# Substitutions in a minibinder against a heavy-metal-associated domain

The target is a heavy-metal-associated domain-containing protein from Microbacteriaceae.

Target sequence: MIGQTDNDLGLSEYQVTGMTCAHCVAAVTKEVGKLAGPENVSIALVPGGTSVLTVTGAPLDRAAVAAAIDEAGYELVAESR

Starting binder sequence: SSEELKELAARDHIRAAEENPHYIEASARFIERVRRIARERGNQRILDLADEFKRKFGGRVRLRN

Co-folded model of the target and the binder:
Amino acid sequence: MIGQTDNDLGLSEYQVTGMTCAHCVAAVTKEVGKLAGPENVSIALVPGGTSVLTVTGAPLDRAAVAAAIDEAGYELVAESR
Amino acid sequence: SSEELKELAARDHIRAAEENPHYIEASARFIERVRRIARERGNQRILDLADEFKRKFGGRVRLRN
Repeated sequence: MIGQTDNDLGLSEYQVTGMTCAHCVAAVTKEVGKLAGPENVSIALVPGGTSVLTVTGAPLDRAAVAAAIDEAGYELVAESR
Repeated sequence: SSEELKELAARDHIRAAEENPHYIEASARFIERVRRIARERGNQRILDLADEFKRKFGGRVRLRN
């Protein structure tokens, strides 16, 4: 049996448009952190473009993540699927 | 609080749009969304910021479609 002891509970990446600054990042982090725990949320900011939100831990409902991003004032980019 | 973070983000969006008109459309989308929430929640500070954004940039953006 092969086990991993690192962040193997789940790693999900989401693309979010419209963030330009640290306060934008803080707002999204706060809303998504309510779902995943704040220590499990990370954002790589690309000002004026598409930023990457990374969530570790148990998989979240994508609709719930989209709603959290909406509440913060931003938009989750739909995947090609 | 979530509302305070949105207020700060709104101020940042206004500044970014003033410095670089290329960002106006993205900022307008944010402003429209948080204005609707602020109206429901009675957050006058965000409403004032949204009005400021529309006054400065409202003729230069397509706010819909």

All structures and outcomes here are computed predictions, and none comes from a binding measurement.

## The acidic patch and the target loops

The first candidate, K6→E/F30→Y/R33→D, comes out far behind the starting sequence in the prediction. Originally, binder K6 in helix 1 and R33 in helix 2 form salt bridges with target E71 and D70, respectively, while binder F30 lies against target G73 and Y74. The candidate cannot be placed reliably on the target. Repulsion between the new carboxylates and this acidic patch is plausible, but no single substitution can be blamed.

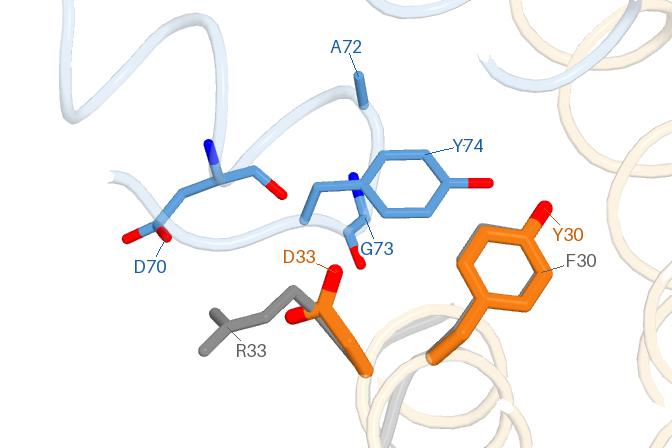
F30→Y/R33→D is laid onto the earlier pose near target D70, G73 and Y74, with old side chains gray, new ones orange and target residues blue. Dashes in these pictures mark polar contacts in a single prediction; the text follows the consensus of the predictions, so the two can differ.

Y23→L, in helix 2, leaves the next candidate behind the starting sequence. The binder tyrosine rests against target G48, and with leucine the binding pose becomes uncertain. A flat ring may cover the exposed backbone of a glycine better than a branched side chain does.

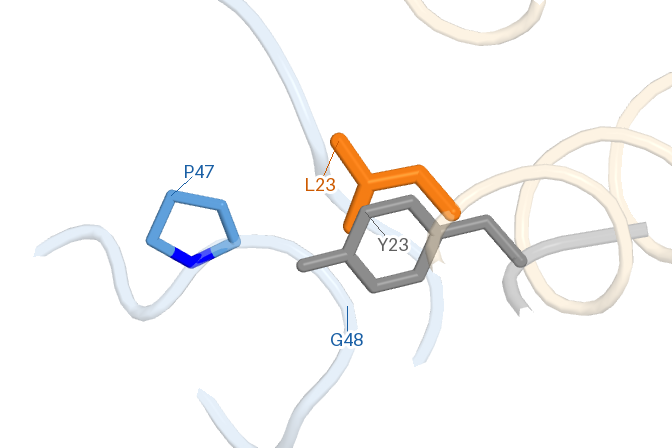
Y23→L is shown beside target P47 and G48.

With I37→K, also in helix 2, the prediction puts the candidate ahead, and it becomes the parent sequence on which further substitutions are made. Isoleucine only grazes target D70 and E71. Lysine lies against both, forms a salt bridge with D70 and hydrogen-bonds to its backbone. Its reach and positive charge probably suit the acidic patch, outweighing a lost contact between binder A9 and target C24.

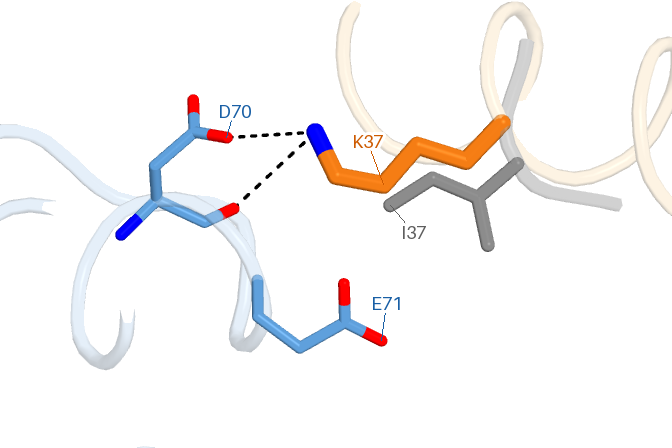
I37→K is shown with target D70 and E71.

## Around target T20 and H23

The helix 1 substitution L8→K comes out about level with the parent sequence and is not kept. Both side chains rest against target H23, suggesting that the hydrocarbon stem of lysine can stand in for leucine.

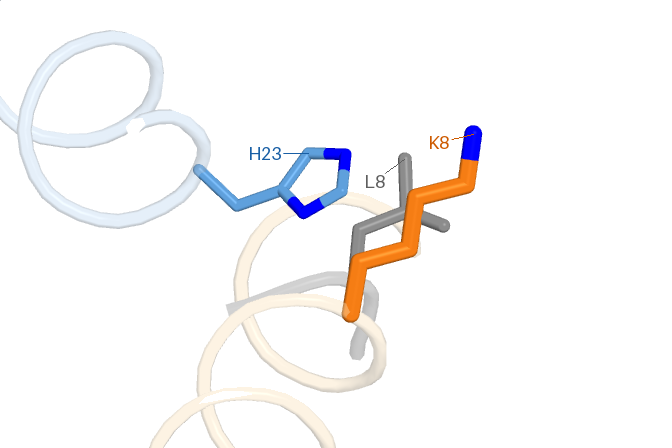
L8→K is shown next to target H23.

Y23→L, now made in the parent sequence carrying K37, finishes roughly even in the prediction and is set aside. Here the tyrosine touches target T20, P47 and G48, whereas leucine reaches only T20. The salt bridge from binder K37 may make the interface less dependent on the ring than it was at the start.

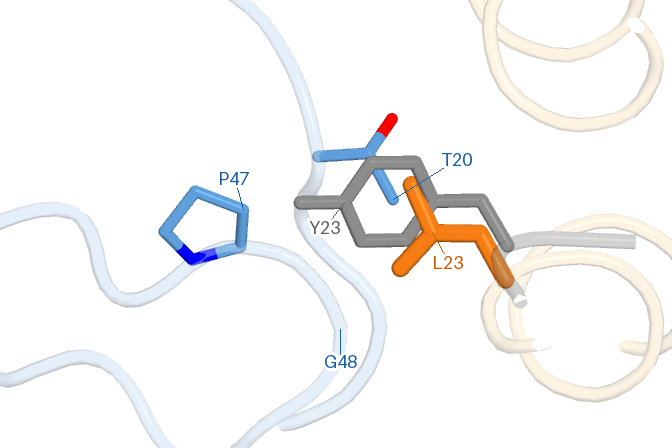
Y23→L is shown among target T20, P47 and G48.

A candidate with A16→K in helix 1 comes out ahead, so K16 joins K37 in the parent sequence. Alanine scarcely reaches target T20, while lysine lies against it. No salt bridge appears, so the benefit more likely comes from length than from charge pairing.

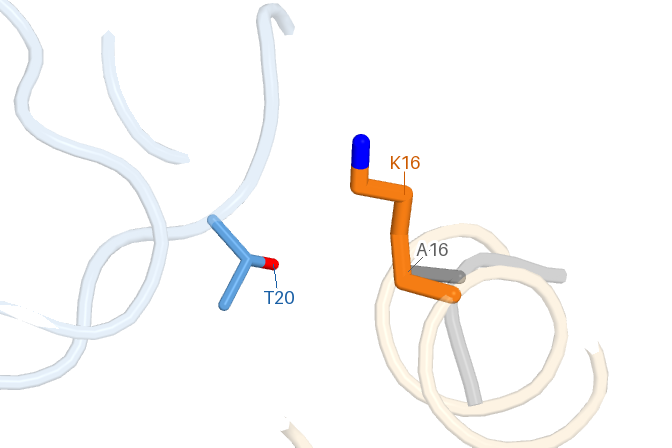
A16→K is shown beside target T20.

When Y23→L is made with both lysines present, the prediction shows little change, and tyrosine stays. Leucine retains the contact with target T20 but gives up P47 and G48, and binder K16 loses its own contact with T20. The contacts do not explain why these losses cost so little.

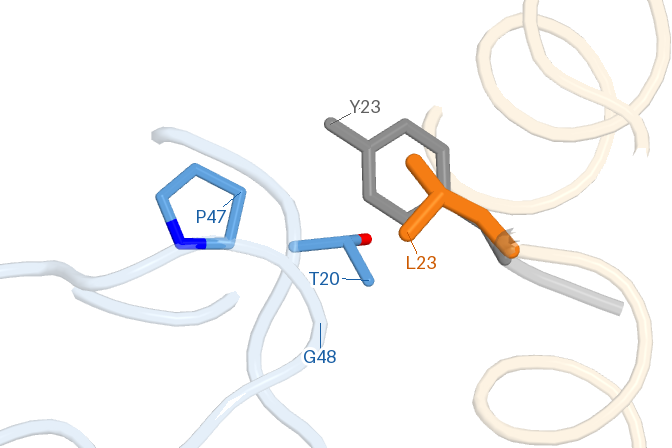
Target T20, P47 and G48 are drawn around Y23→L.

## Helix 1 and positions outside the interface

K6→W falls far behind the parent sequence in the prediction. Tryptophan preserves the hydrogen bond to the backbone of target E71, but loses the salt bridge to that residue and the packing against target A72. Elsewhere, binder S2 loses a hydrogen bond to target K34, and binder Y23 parts from target T20. Binder E3 no longer sits near the like charge of E71, but that relief apparently cannot compensate for replacing a flexible cation with a bulky, neutral ring.

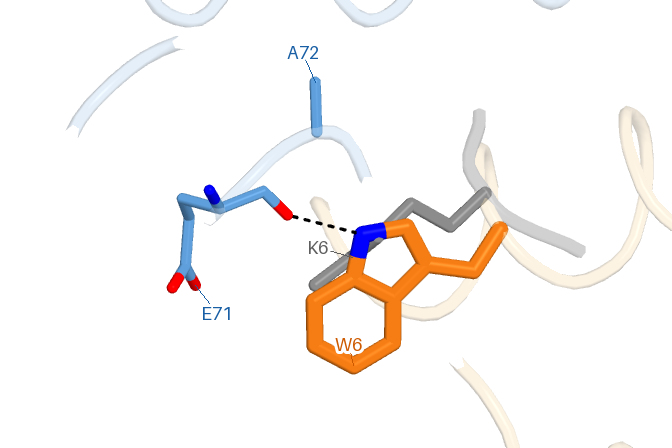
K6→W is shown with target E71 and A72.

The L8→A candidate ends about level, leaving the parent sequence unchanged. Even alanine touches target H23. Together with the lysine result, this suggests that binder position 8 has little need for a large hydrophobic side chain.

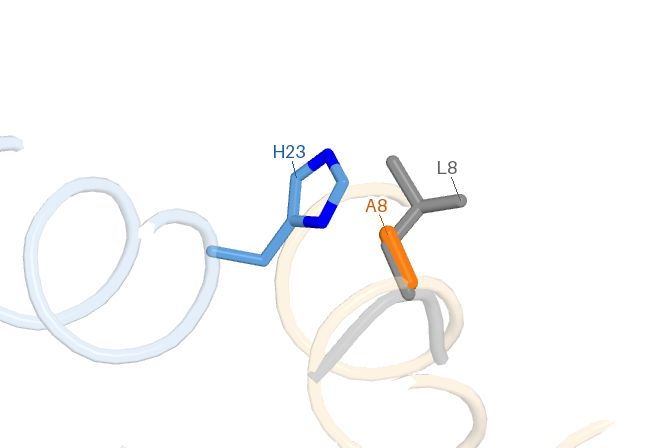
L8→A is shown against target H23.

R35→H, in helix 2, comes out neither clearly ahead nor behind, and the parent sequence stands. Neither arginine nor histidine makes a lasting contact with the target, which is consistent with the lack of effect.

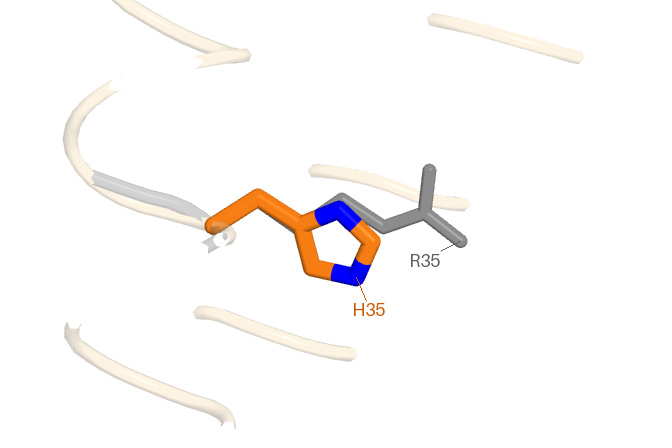
R35→H is shown with no target residue near enough to draw.

For L63→I, in a loop near the binder's C-terminus, the prediction is essentially a tie, and the parent sequence remains as it is. The substitution shifts the branch point of a hydrophobic side chain that does not steadily engage the target in either form.

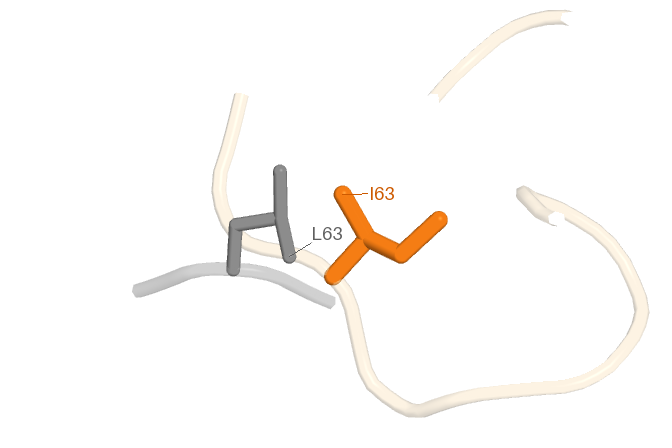
L63→I is shown without target residues, as none lies close by.

Combined as L8→A/R35→H/L63→I, these substitutions come out far ahead in the prediction, and all three enter the parent sequence. Binder A8 still touches target H23, while binder H35 and I63 have no persistent target contact. The visible gain is at binder D12, which adds a hydrogen bond to the backbone of H23. A small adjustment in how helix 1 sits could be responsible, although the contacts do not account well for so large an effect. Each substitution is neutral alone, so the credit belongs to the combination.

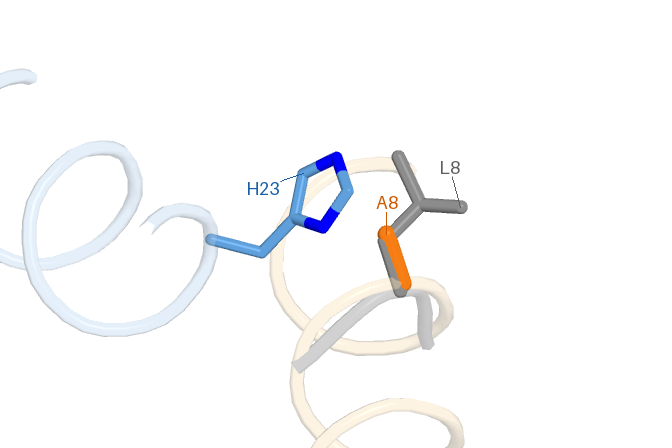
L8→A, from the combined candidate, is shown beside target H23.

## Polar contacts along both binder helices

D12→Y, in helix 1, puts the candidate far behind the parent sequence. The aspartate fits against target C21 and H23 and hydrogen-bonds to both the side chain and the backbone of H23. With tyrosine, no dependable pose emerges. The large ring probably cannot reproduce the bonding geometry of a compact carboxylate.

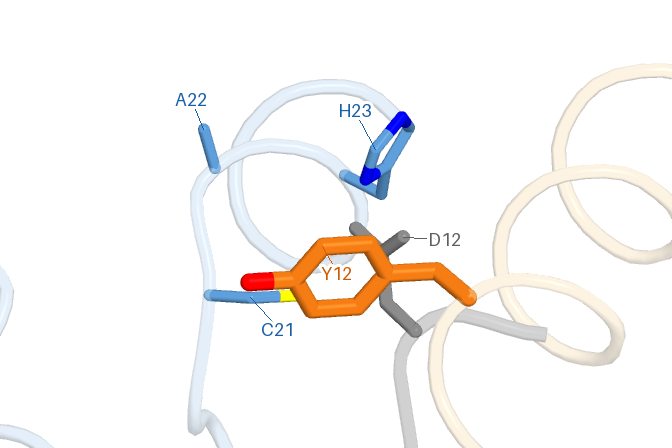
D12→Y is shown near target C21, A22 and H23.

The prediction places S2→D/L5→D/K37→L far behind as well. In the parent sequence, binder S2 hydrogen-bonds to target E31 and K34, and binder L5 lies on target A26, A27 and K30. Both new aspartates form salt bridges with K30, and D2 also pairs with K34. However, D2 sits near the negative E31, and D5 lacks the leucine's packing.

On helix 2, binder L37 gives up the lysine's bonds to target D70 and only brushes target E71. Binder K6 also loses contact with target A72. The new salt bridges seem insufficient to offset these losses, though the share of each substitution is unknown.

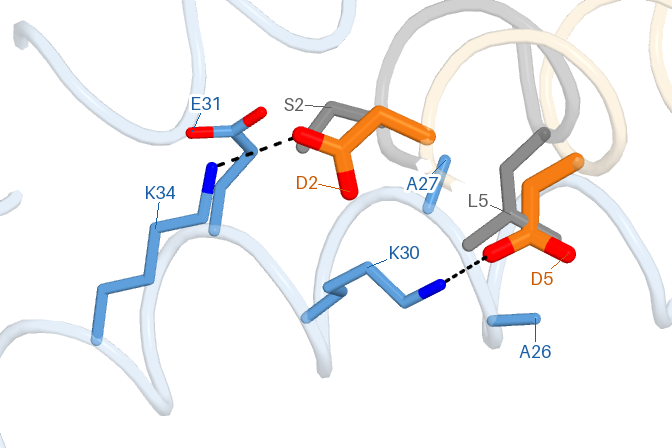
S2→D/L5→D is shown along target A26, A27, K30, E31 and K34.

With K6→H, the candidate comes out behind by a wide margin. Histidine keeps the hydrogen bond to the backbone of target E71 and the contact with target A72, but forms no salt bridge. Hydrogen bonds from binder S2 to target K34 and from binder D12 to the target H23 backbone also disappear, as does the close approach of binder E3 to E71. Histidine is mostly uncharged at neutral pH, so this result and the tryptophan result both point to a need for positive charge at position 6.

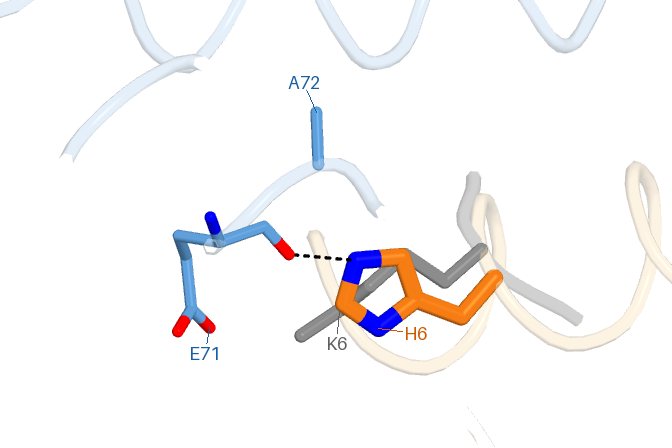
K6→H is shown beside target E71 and A72.

R29→L, in helix 2, lands far behind in the prediction. Binder R29 pairs with target E75 in the starting design, but has no stable target contact in the current parent sequence, and leucine makes none either. The only contact lost is between binder R33 and target Y74, which hardly explains the size of the effect. The arginine may help position R33 or contribute favorable charge near E75.

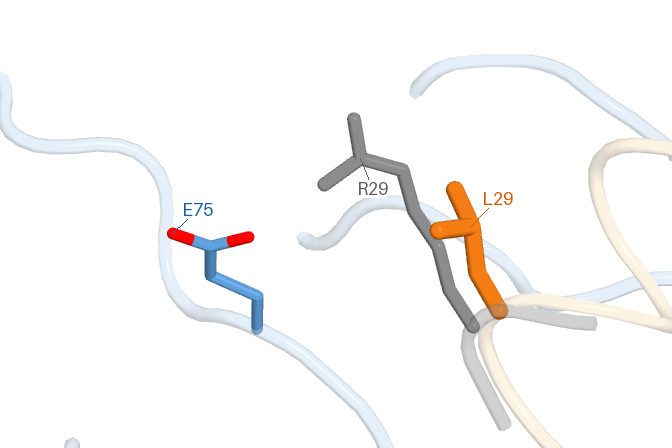
R29→L is shown with target E75.

## The whole interface

The best design carries L8→A/A16→K/R35→H/I37→K/L63→I. It comes out far ahead of the starting sequence in the prediction, and its interface is modelled with confidence.

Final binder sequence: SSEELKEAAARDHIRKAEENPHYIEASARFIERVHRKARERGNQRILDLADEFKRKFGGRVRIRN

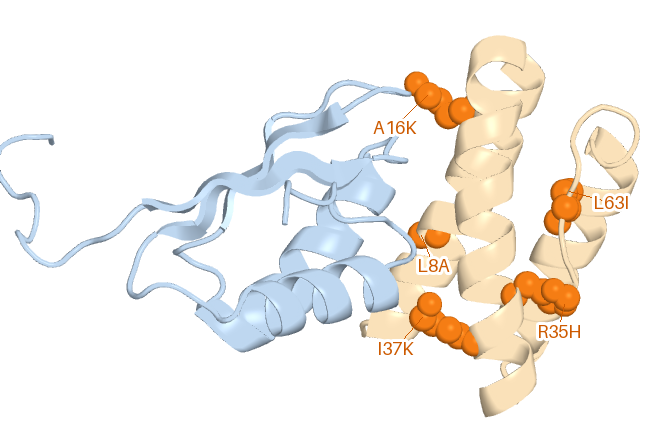
The final complex is shown with the target pale blue, the binder pale orange and the side chains that differ from the start as orange spheres.

The predictions favor long, positively charged side chains facing the target's acidic residues. Binder K6 and R41 pair with target E71, binder K37 with target D70, and binder R33 with target E75. Single substitutions support K6 and K37 directly, and also favor keeping binder R29 despite its lack of a steady contact.

Around target T20 to H23, the predictions favor a compact aspartate at binder position 12 and the reach of lysine at 16. Position 8 accepts leucine, lysine or alanine, with alanine favored in combination with binder H35 and I63. Tyrosine is the safer choice at position 23, although leucine is tolerated once K37 is present. Binder S2 and H13 supply further hydrogen bonds, and binder L5 and F30 supply hydrophobic packing, but none of these is tested alone.

For predicted binding, the changes to avoid are removing the positive charge at binder position 6 or 29 and placing a bulky ring at 12. The combined substitutions also caution, less specifically, against bringing carboxylates to the acidic patch and against trading the packing at position 5 and the bonds at 37 for new salt bridges near the binder's N-terminus.